Designing an antibody Fv against a bacterial MpsC domain protein

Our target is a bacterial Na+-translocating membrane potential-generating system MpsC domain-containing protein, or possibly one domain of it: MTKGQIEAKISEAVSKFEIEYMGRGPKQIKTIITEDIIVVRLIGFLSPTEKKLAQTKEGIELIKKVRATLFENAKDDLANLIKQVIDVDIAGIYSDVNTVNGEKVIVITLNENLEKKLSQ

Our starting binder is this antibody Fv: VH: QVQLVQSGAEVKKPGASVKVSCKASGYPFLLYFIHWVRQAPGQGLEWMGRILPFYENTKYAPRLQDRVTMTRDTSTSTVYMELSSLRSEDTAVYYCARKIKRGGKEEMVWGQGTTVTVSS VL: DVVMTQSPLSLPVTLGQPASISCKSSQSFRRKNGKNYLNWFQQRPGQSPRRLIYKASNRASGVPDRFSGSGSGTDFTLKISRVEAEDVGVYYCMQDFFGRWTFGQGTRLEIK

Predicted complex (target, then binder):
């Protein structure tokens, strides 16, 4: 499989994860494999309620805390889905949300260079 | 400490519905999945489905998805499992369960079980 | 789709002797990662199930050292090094993949 095909399958896995855990998928999702890192960018993931909460500093902090907790509770399941797409070990999974533009970033660090492995 | 306390035993006729409750305490109720598992007399464990209370997001076993509904009440920290169109083969003990981590180790908390008897 | 097959289904054991229970999954995973999703449960008569082993080989809290799990890919084993009277019950393997749980049929362990 090509790098682009693997990136697309990772996007599908992350979208499935978001639907299952957050009740809806993002409007757009983009995955980039570079060296030993996978970066997944999710656009349009905030609900209308969360958009309203994001109008205050306290609401922003609440959204981030809830989302971080849900992610931590479920990140092993995400890792397990990603492991069905790639043949390298995962070193770490990280995420954060930008409540101003409704974007989420997931970063997956790997124990070896996946980009190079896929080019061989 | 995490506890799940279920409603009491029920006797139902074929064609009726049953709604079993599972009251959670000792943790942030909204942020963790609760699963439902049943066990017919003398038989093994059967997974029925799960709910994430925050979004009321559900996933059901395919064999049951047209008859099972899971809901929650945030004010009482309670999830419900409703099974409709009851048949004699639905006679079972019904458990709610939650995955937890303690000191980096995975564990499970189970409710005490609710006996549902379906008889004419 | 996923079927978890246990053997034996009935396991009479002499007190103090070892016991071994097999679990086979119909689903394979890349890099033999099936171990990451494999659990063992014990259910004593009239009680809720109790997790013994997670990720194929890790003991849950409070589980005695005589219980051990092994395996990868699709083949997994629960071993009890010396069976005690309190070990009577039914043992289940279970796959937890992406929040879907699939149980084996159970193995009834009893003292003969």
């Amino acid at each position: 499989m090509t790098k682009g095909q693997i990136e697309a399958k990772i996007s599908e896995a992350v979208s499935k994860f978001e639907i299952e855990y957050m009740g809806r998928g993002p409007k757009q999702i983009k995955t980039i494999i570079t060296e030993d890192i996978i970066v997944v960018r999710l656009i349009g993931f905030l609900s209308p309620t969360e958009k309203k909460l994001a109008q205050t500093k306290e609401g922003i902090e609440l959204i981030k805390k809830v989302r971080a907790t849900l992610f931590e509770n479920a990140k092993d399941d995400l890792a397990n889905l990603i492991k069905q797409v790639i043949d390298v070990d995962i070193a770490g999974i990280y995420s954060d949300v930008n409540t101003v533009n409704g974007e989420k970033v997931i970063v997956i660090t790997l124990n070896e260079n996946l980009e190079k492995k896929l080019s061989q | 400490q995490v506890q799940l306390v279920q409603s009491g035993a029920e006797v139902k006729k074929p064609g009726a519905s049953v709604k079993v409750s599972c009251k959670a305490s000792g943790y942030p109720f909204l942020l963790y999945f609760i699963h439902w598992v049943r066990q017919a007399p003398g038989q093994g464990l059967e997974w029925m489905g799960r709910i994430l209370p925050f979004y009321e997001n559900t996933k059901y076993a395919p064999r049951l998805q047209d008859r099972v509904t899971m809901t929650r009440d945030t004010s009482t920290s309670t999830v419900y499992m409703e099974l409709s169109s009851l048949r004699s083969e639905d006679t079972a003990v019904y458990y709610c369960a939650r995955k937890i981590k303690r000191g980096g180790k995975e564990e499970m908390v189970w409710g005490q079980g609710t006996t549902v008897t379906v008889s004419s | 789709d996923v079927v978890m097959t246990q053997s034996p289904l009935s396991l009479p054991v002499t007190l103090g002797q070892p016991a071994s229970i097999s679990c086979k999954s119909s689903q394979s995973f890349r890099r033999k990662n099936g171990k990451n999703y494999l659990n063992w449960f014990q259910q004593r008569p009239g009680q809720s199930p109790r997790r013994l082993i997670y990720k194929a080989s890790n003991r849950a809290s409070g589980v005695p050292d005589r219980f051990s799990g092994s395996g990868s890919g699709t083949d997994f084993t629960l071993k009890i090094s010396r069976v005690e009277a309190e070990d009577v019950g039914v043992y289940y393997c279970m796959q937890d993949f992406f929040g879907r749980w699939t149980f084996g049929q159970g193995t009834r362990l009893e003292i003969k």

Let's look at the site, numbering sequentially along each chain. It is mostly helical. The heavy chain lays nonpolar and aromatic side chains over target Y21, M22, V66 and L70, while heavy-chain R50 and K59 form salt bridges with target E20. The light chain covers target F17, N80, L81 and Q84, and reaches the acidic D87 and D89.

Every structure and outcome here comes from computation, with nothing measured in the lab. Each design makes one or more swaps in the best design so far, which we'll call the current lead.

1. We begin with heavy-chain Y32G/R50Y, which underperforms the start by a wide margin in silico. In the starting model, heavy-chain Y32 rests against target N73, and heavy-chain R50 pairs with target E20. Glycine removes the ring and loosens the backbone, while tyrosine cannot supply arginine's charge. Either loss could matter, but the variant cannot be placed reliably on the target, so we have no new contacts to inspect. We keep the starting design.

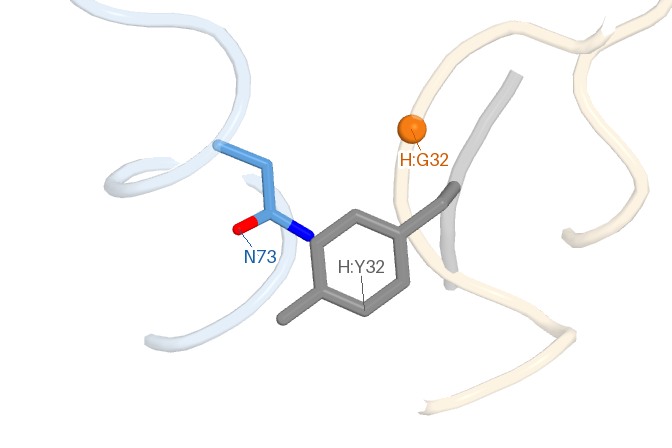
Heavy-chain Y32G is laid onto the earlier pose near target N73, with the old side chain gray, the new one orange and the target blue. Throughout, dashed lines are the polar contacts of just the one model drawn; the text goes by what most predictions agree on, which may be fewer bonds.

2. Light-chain Y37Q/F98R makes the modelled interaction much weaker. Before the swaps, light-chain Y37 touches target N80, and light-chain F98 sits among target K16, F17, E20, Y21 and L81. Afterwards there is no dependable binding geometry. Arginine may be costly to bury in such largely nonpolar surroundings, though losing the tyrosine ring could also contribute. Neither swap is kept.

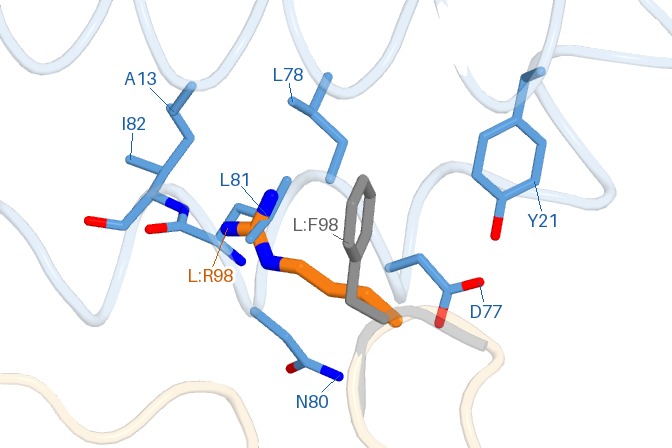
Light-chain F98R is superimposed on the earlier pose, among target residues including Y21, D77 and L81.

3. Combine heavy-chain F33N with light-chain F98R, and we get a far poorer predicted binder. Both original phenylalanines contact target Y21, and both give way to polar side chains, leaving the pose uncertain. F98R is a suspect because it recurs, but it has not been tested alone. The current lead stands.

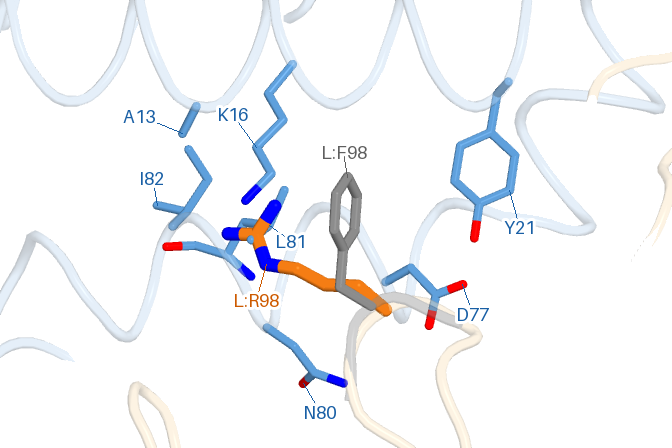
Light-chain F98R is overlaid on the earlier pose, with target K16, Y21, D77 and L81 among its neighbours.

4. Heavy-chain Y55F is predicted to weaken binding. This CDR-H2 tyrosine lies against target M22 and L70, and phenylalanine removes only its hydroxyl, yet the variant finds no trustworthy pose. Those packing contacts don't explain the result. We can infer that the hydroxyl does something useful, and the tyrosine stays.

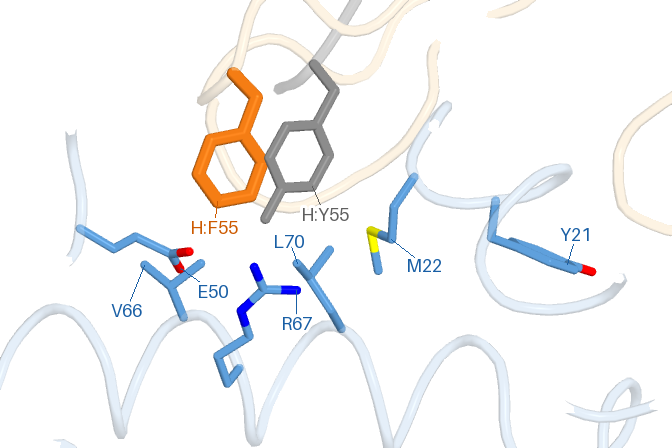
Heavy-chain Y55F is shown with target M22, E50, R67 and L70.

5. With light-chain Y37F/F98W, predicted binding is about unchanged. Light-chain F37 meets target N80 just as the tyrosine does. The larger ring of light-chain W98 keeps target K16, Y21 and L81 but loses F17 and E20. Elsewhere, light-chain R30 gains a hydrogen bond to the backbone of target V85. The swaps could each be neutral or could cancel out, and we stay with the start.

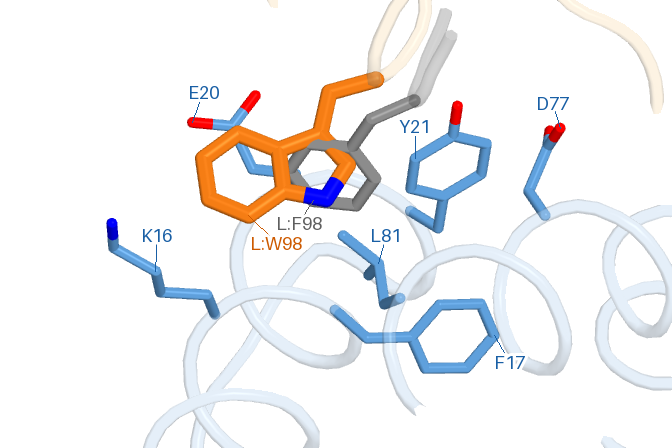
Light-chain F98W appears beside target K16, F17, E20, Y21, D77 and L81.

6. Light-chain Y37F on its own outperforms the current lead in silico. This CDR-L1 position lies against target N80 before and after, so the contacts offer no clear reason. Perhaps the ring is useful here while a partly buried hydroxyl is a cost. The comparison with design 5 also suggests that F98W offsets the benefit there. We carry Y37F forward.

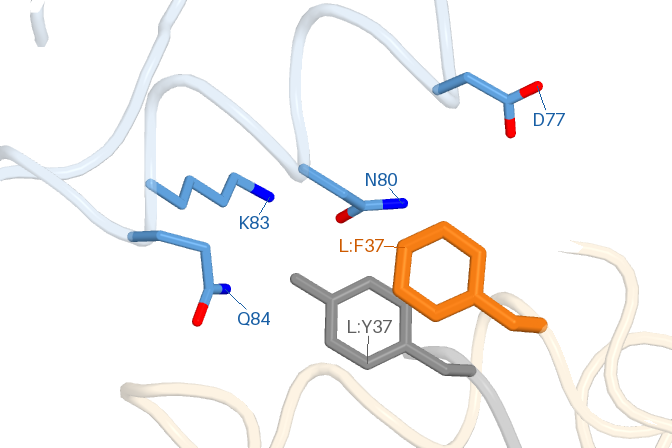
Light-chain Y37F is drawn with target D77, N80, K83 and Q84.

7. Heavy-chain L31I/F33Y gives a much poorer predicted binder. In the current lead, heavy-chain L31 nestles against target V66, T69 and L70, with its backbone hydrogen bonded to target N73, and heavy-chain F33 meets target Y21. The swaps look mild, just a shifted branch point and an added hydroxyl, yet no convincing pose emerges. CDR-H1 may fit too closely to tolerate one or both, and we discard the pair.

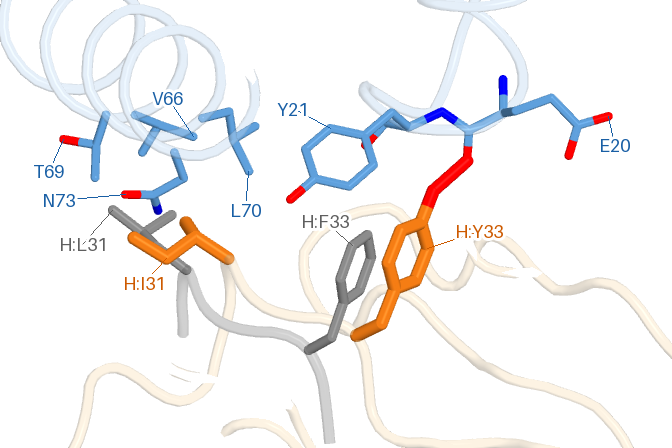
Heavy-chain L31I/F33Y is shown alongside target E20, Y21, V66, T69, L70 and N73.

8. Take heavy-chain L52F with light-chain F98L, and the modelled interaction gets stronger. Heavy-chain L52 touches target L70, whereas the broader phenylalanine also reaches V66. Light-chain F98 contacts target D77 and L81 in the current lead; leucine instead meets F17 and E20, and its backbone hydrogen bonds to D77. Heavy-chain L31, Y32 and F33 also gain contacts with target K65, T69 and L70, respectively. The Fv seems to seat more snugly, though we can't credit either swap alone. Both join the current lead.

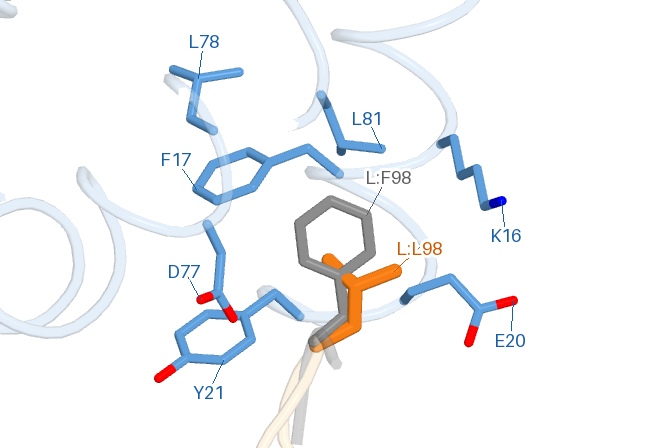
Light-chain F98L sits among target residues including F17, E20, Y21, D77 and L81.

9. The design with heavy-chain F54A/Y55W underperforms in silico. Heavy-chain F54 covers target L62 and V66, and alanine retains only V66. Heavy-chain Y55 now hydrogen bonds to target E50 and R67; tryptophan spreads over M22, V66, R67 and L70 but forms neither bond. That fits the role we inferred for the hydroxyl in design 4, although the missing phenylalanine ring could matter as much. We keep both original residues.

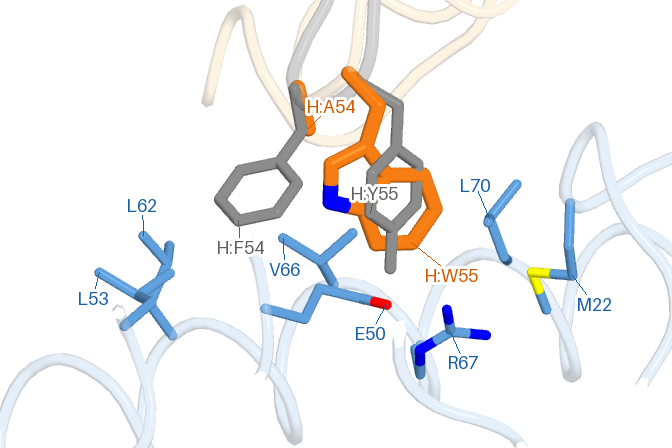
Heavy-chain F54A/Y55W is drawn with target residues including E50, L62, V66 and R67.

10. With light-chain F29D, the modelled interaction gets weaker. The phenylalanine leans on target Q84, while aspartate makes no lasting contact. Its neighbour, light-chain R30, also loses its packing and hydrogen bonds with Q84, and a new contact between light-chain L98 and target L81 apparently doesn't compensate. The cost may come from unsettling this stretch of CDR-L1. The swap is dropped.

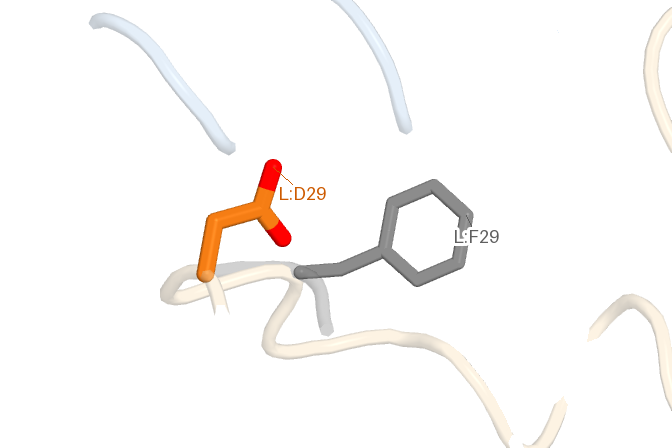
Light-chain F29D is shown with the old binder laid onto the new pose and no target residue close enough to draw.

11. Light-chain R31L is predicted to strengthen binding. Arginine's salt bridge to target D89 disappears, and leucine only grazes target N80 and Q84. Around it, however, the backbones of light-chain R30 and K32 gain hydrogen bonds to target N80, and heavy-chain E106 no longer sits close to the similarly charged target D76. There are costs too: light-chain R30 gives up some contact with target Q84 and approaches the positive target K16. The benefit plausibly comes from the loop resettling around N80, and this design becomes the current lead.

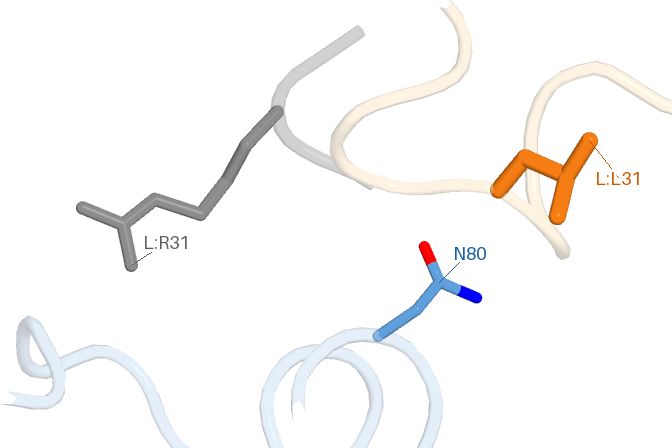
Light-chain R31L appears near target N80, with the old binder superimposed on the new pose.

12. Heavy-chain P28E/I100T yields a better predicted binder. Neither original residue has a consistent target contact. Now heavy-chain E28 in CDR-H1 forms a salt bridge with target K65, while heavy-chain T100 in CDR-H3 just brushes target N73. Light-chain L31 and N36 gain packing against target N80 and D76, respectively, and light-chain R30 moves clear of target K16 while losing its backbone bond to Q84. The new charge pair is an appealing explanation, but the swaps are not tested separately. We carry both forward.

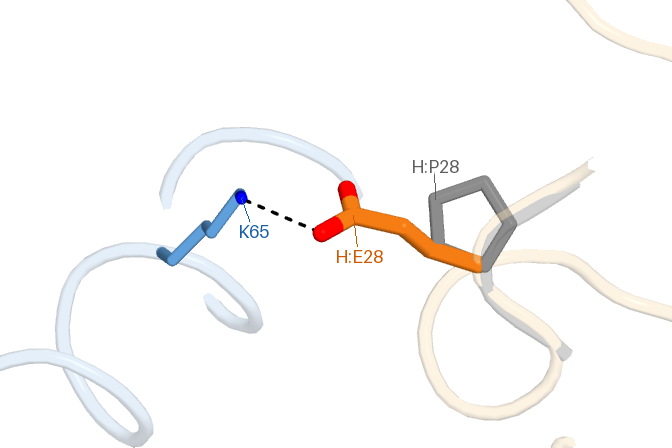
Heavy-chain P28E is shown with target K65.

13. Light-chain R30L performs about level with the current lead in silico. The arginine lies along target K83 and Q84, with its backbone hydrogen bonded to N80. Leucine makes only glancing contact with N80, and light-chain N36 loses its packing against target D76. These contacts seem dispensable in this setting, but with no predicted gain, arginine stays.

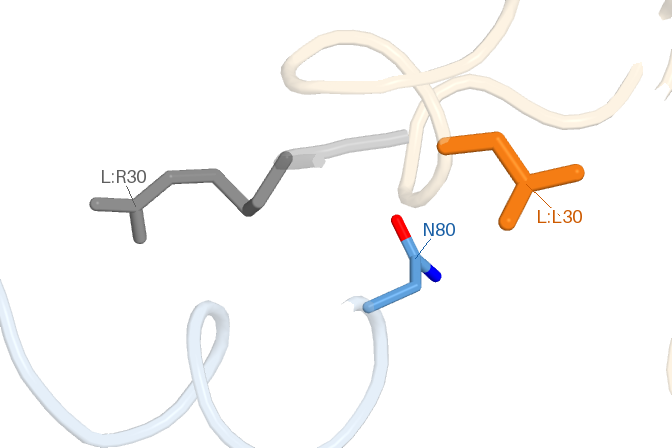
Light-chain R30L is drawn near target N80, with the old binder overlaid on the new pose.

14. Light-chain F29E/R30L leaves the modelled interaction much as it is. Light-chain F29 now rests on target N80, while glutamate only skims Q84. The backbone of light-chain L30 hydrogen bonds to target N80 and Q84, although light-chain L31 and N36 lose packing against target N80 and D76. So an acidic residue can be tolerated at light-chain position 29, perhaps because the neighbouring backbone stays engaged, unlike in design 10. The current lead is unchanged.

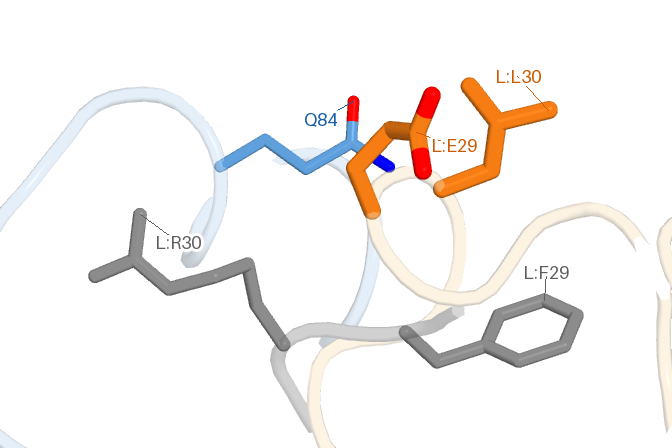
Light-chain F29E/R30L appears near target Q84, with the old binder laid onto the new pose.

The best overall is design 12, a far better predicted binder than the start, with a confidently modelled interface. It carries heavy-chain P28E/L52F/I100T and light-chain R31L/Y37F/F98L.

Here is its sequence: VH: QVQLVQSGAEVKKPGASVKVSCKASGYEFLLYFIHWVRQAPGQGLEWMGRIFPFYENTKYAPRLQDRVTMTRDTSTSTVYMELSSLRSEDTAVYYCARKTKRGGKEEMVWGQGTTVTVSS VL: DVVMTQSPLSLPVTLGQPASISCKSSQSFRLKNGKNFLNWFQQRPGQSPRRLIYKASNRASGVPDRFSGSGSGTDFTLKISRVEAEDVGVYYCMQDFLGRWTFGQGTRLEIK

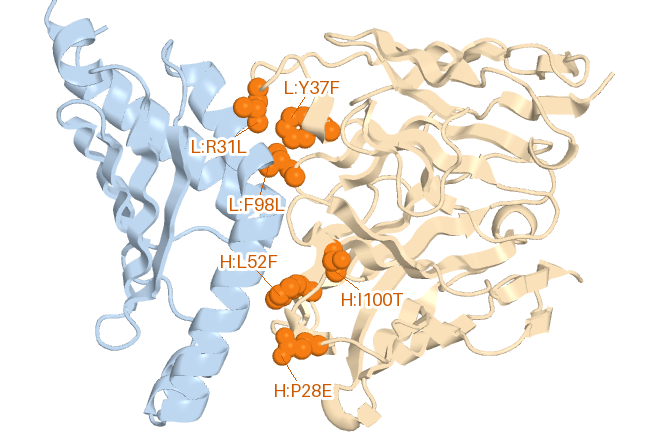
The whole final complex shows the target in pale blue and the binder in pale orange, with side chains that differ from the start as orange spheres.

So what does this target want? The predictions favor a close-fitting nonpolar surface, made of heavy-chain L31, F33, F52 and F54, over target Y21, L53, L62, V66 and L70. Around it they favor matched polar partners: the heavy-chain Y55 hydroxyl for target E50 and R67, a basic residue such as heavy-chain K59 for target E20, and probably an acidic one at heavy-chain position 28 for target K65.

On the light chain, they favor F37 and L31 which, with F97, cover the target helix from D76 to L81, supported by backbone hydrogen bonds to N80. Leucine suits light-chain position 98 beside target F17, at least together with heavy-chain F52. Light-chain positions 29 and 30 appear more forgiving.

The predictions argue against heavy-chain Y55F and light-chain F29D, each tested alone. Paired swaps also counsel caution about arginine at light-chain position 98, stripping rings from the interface, replacing heavy-chain R50, or making even conservative changes at heavy-chain L31 and F33.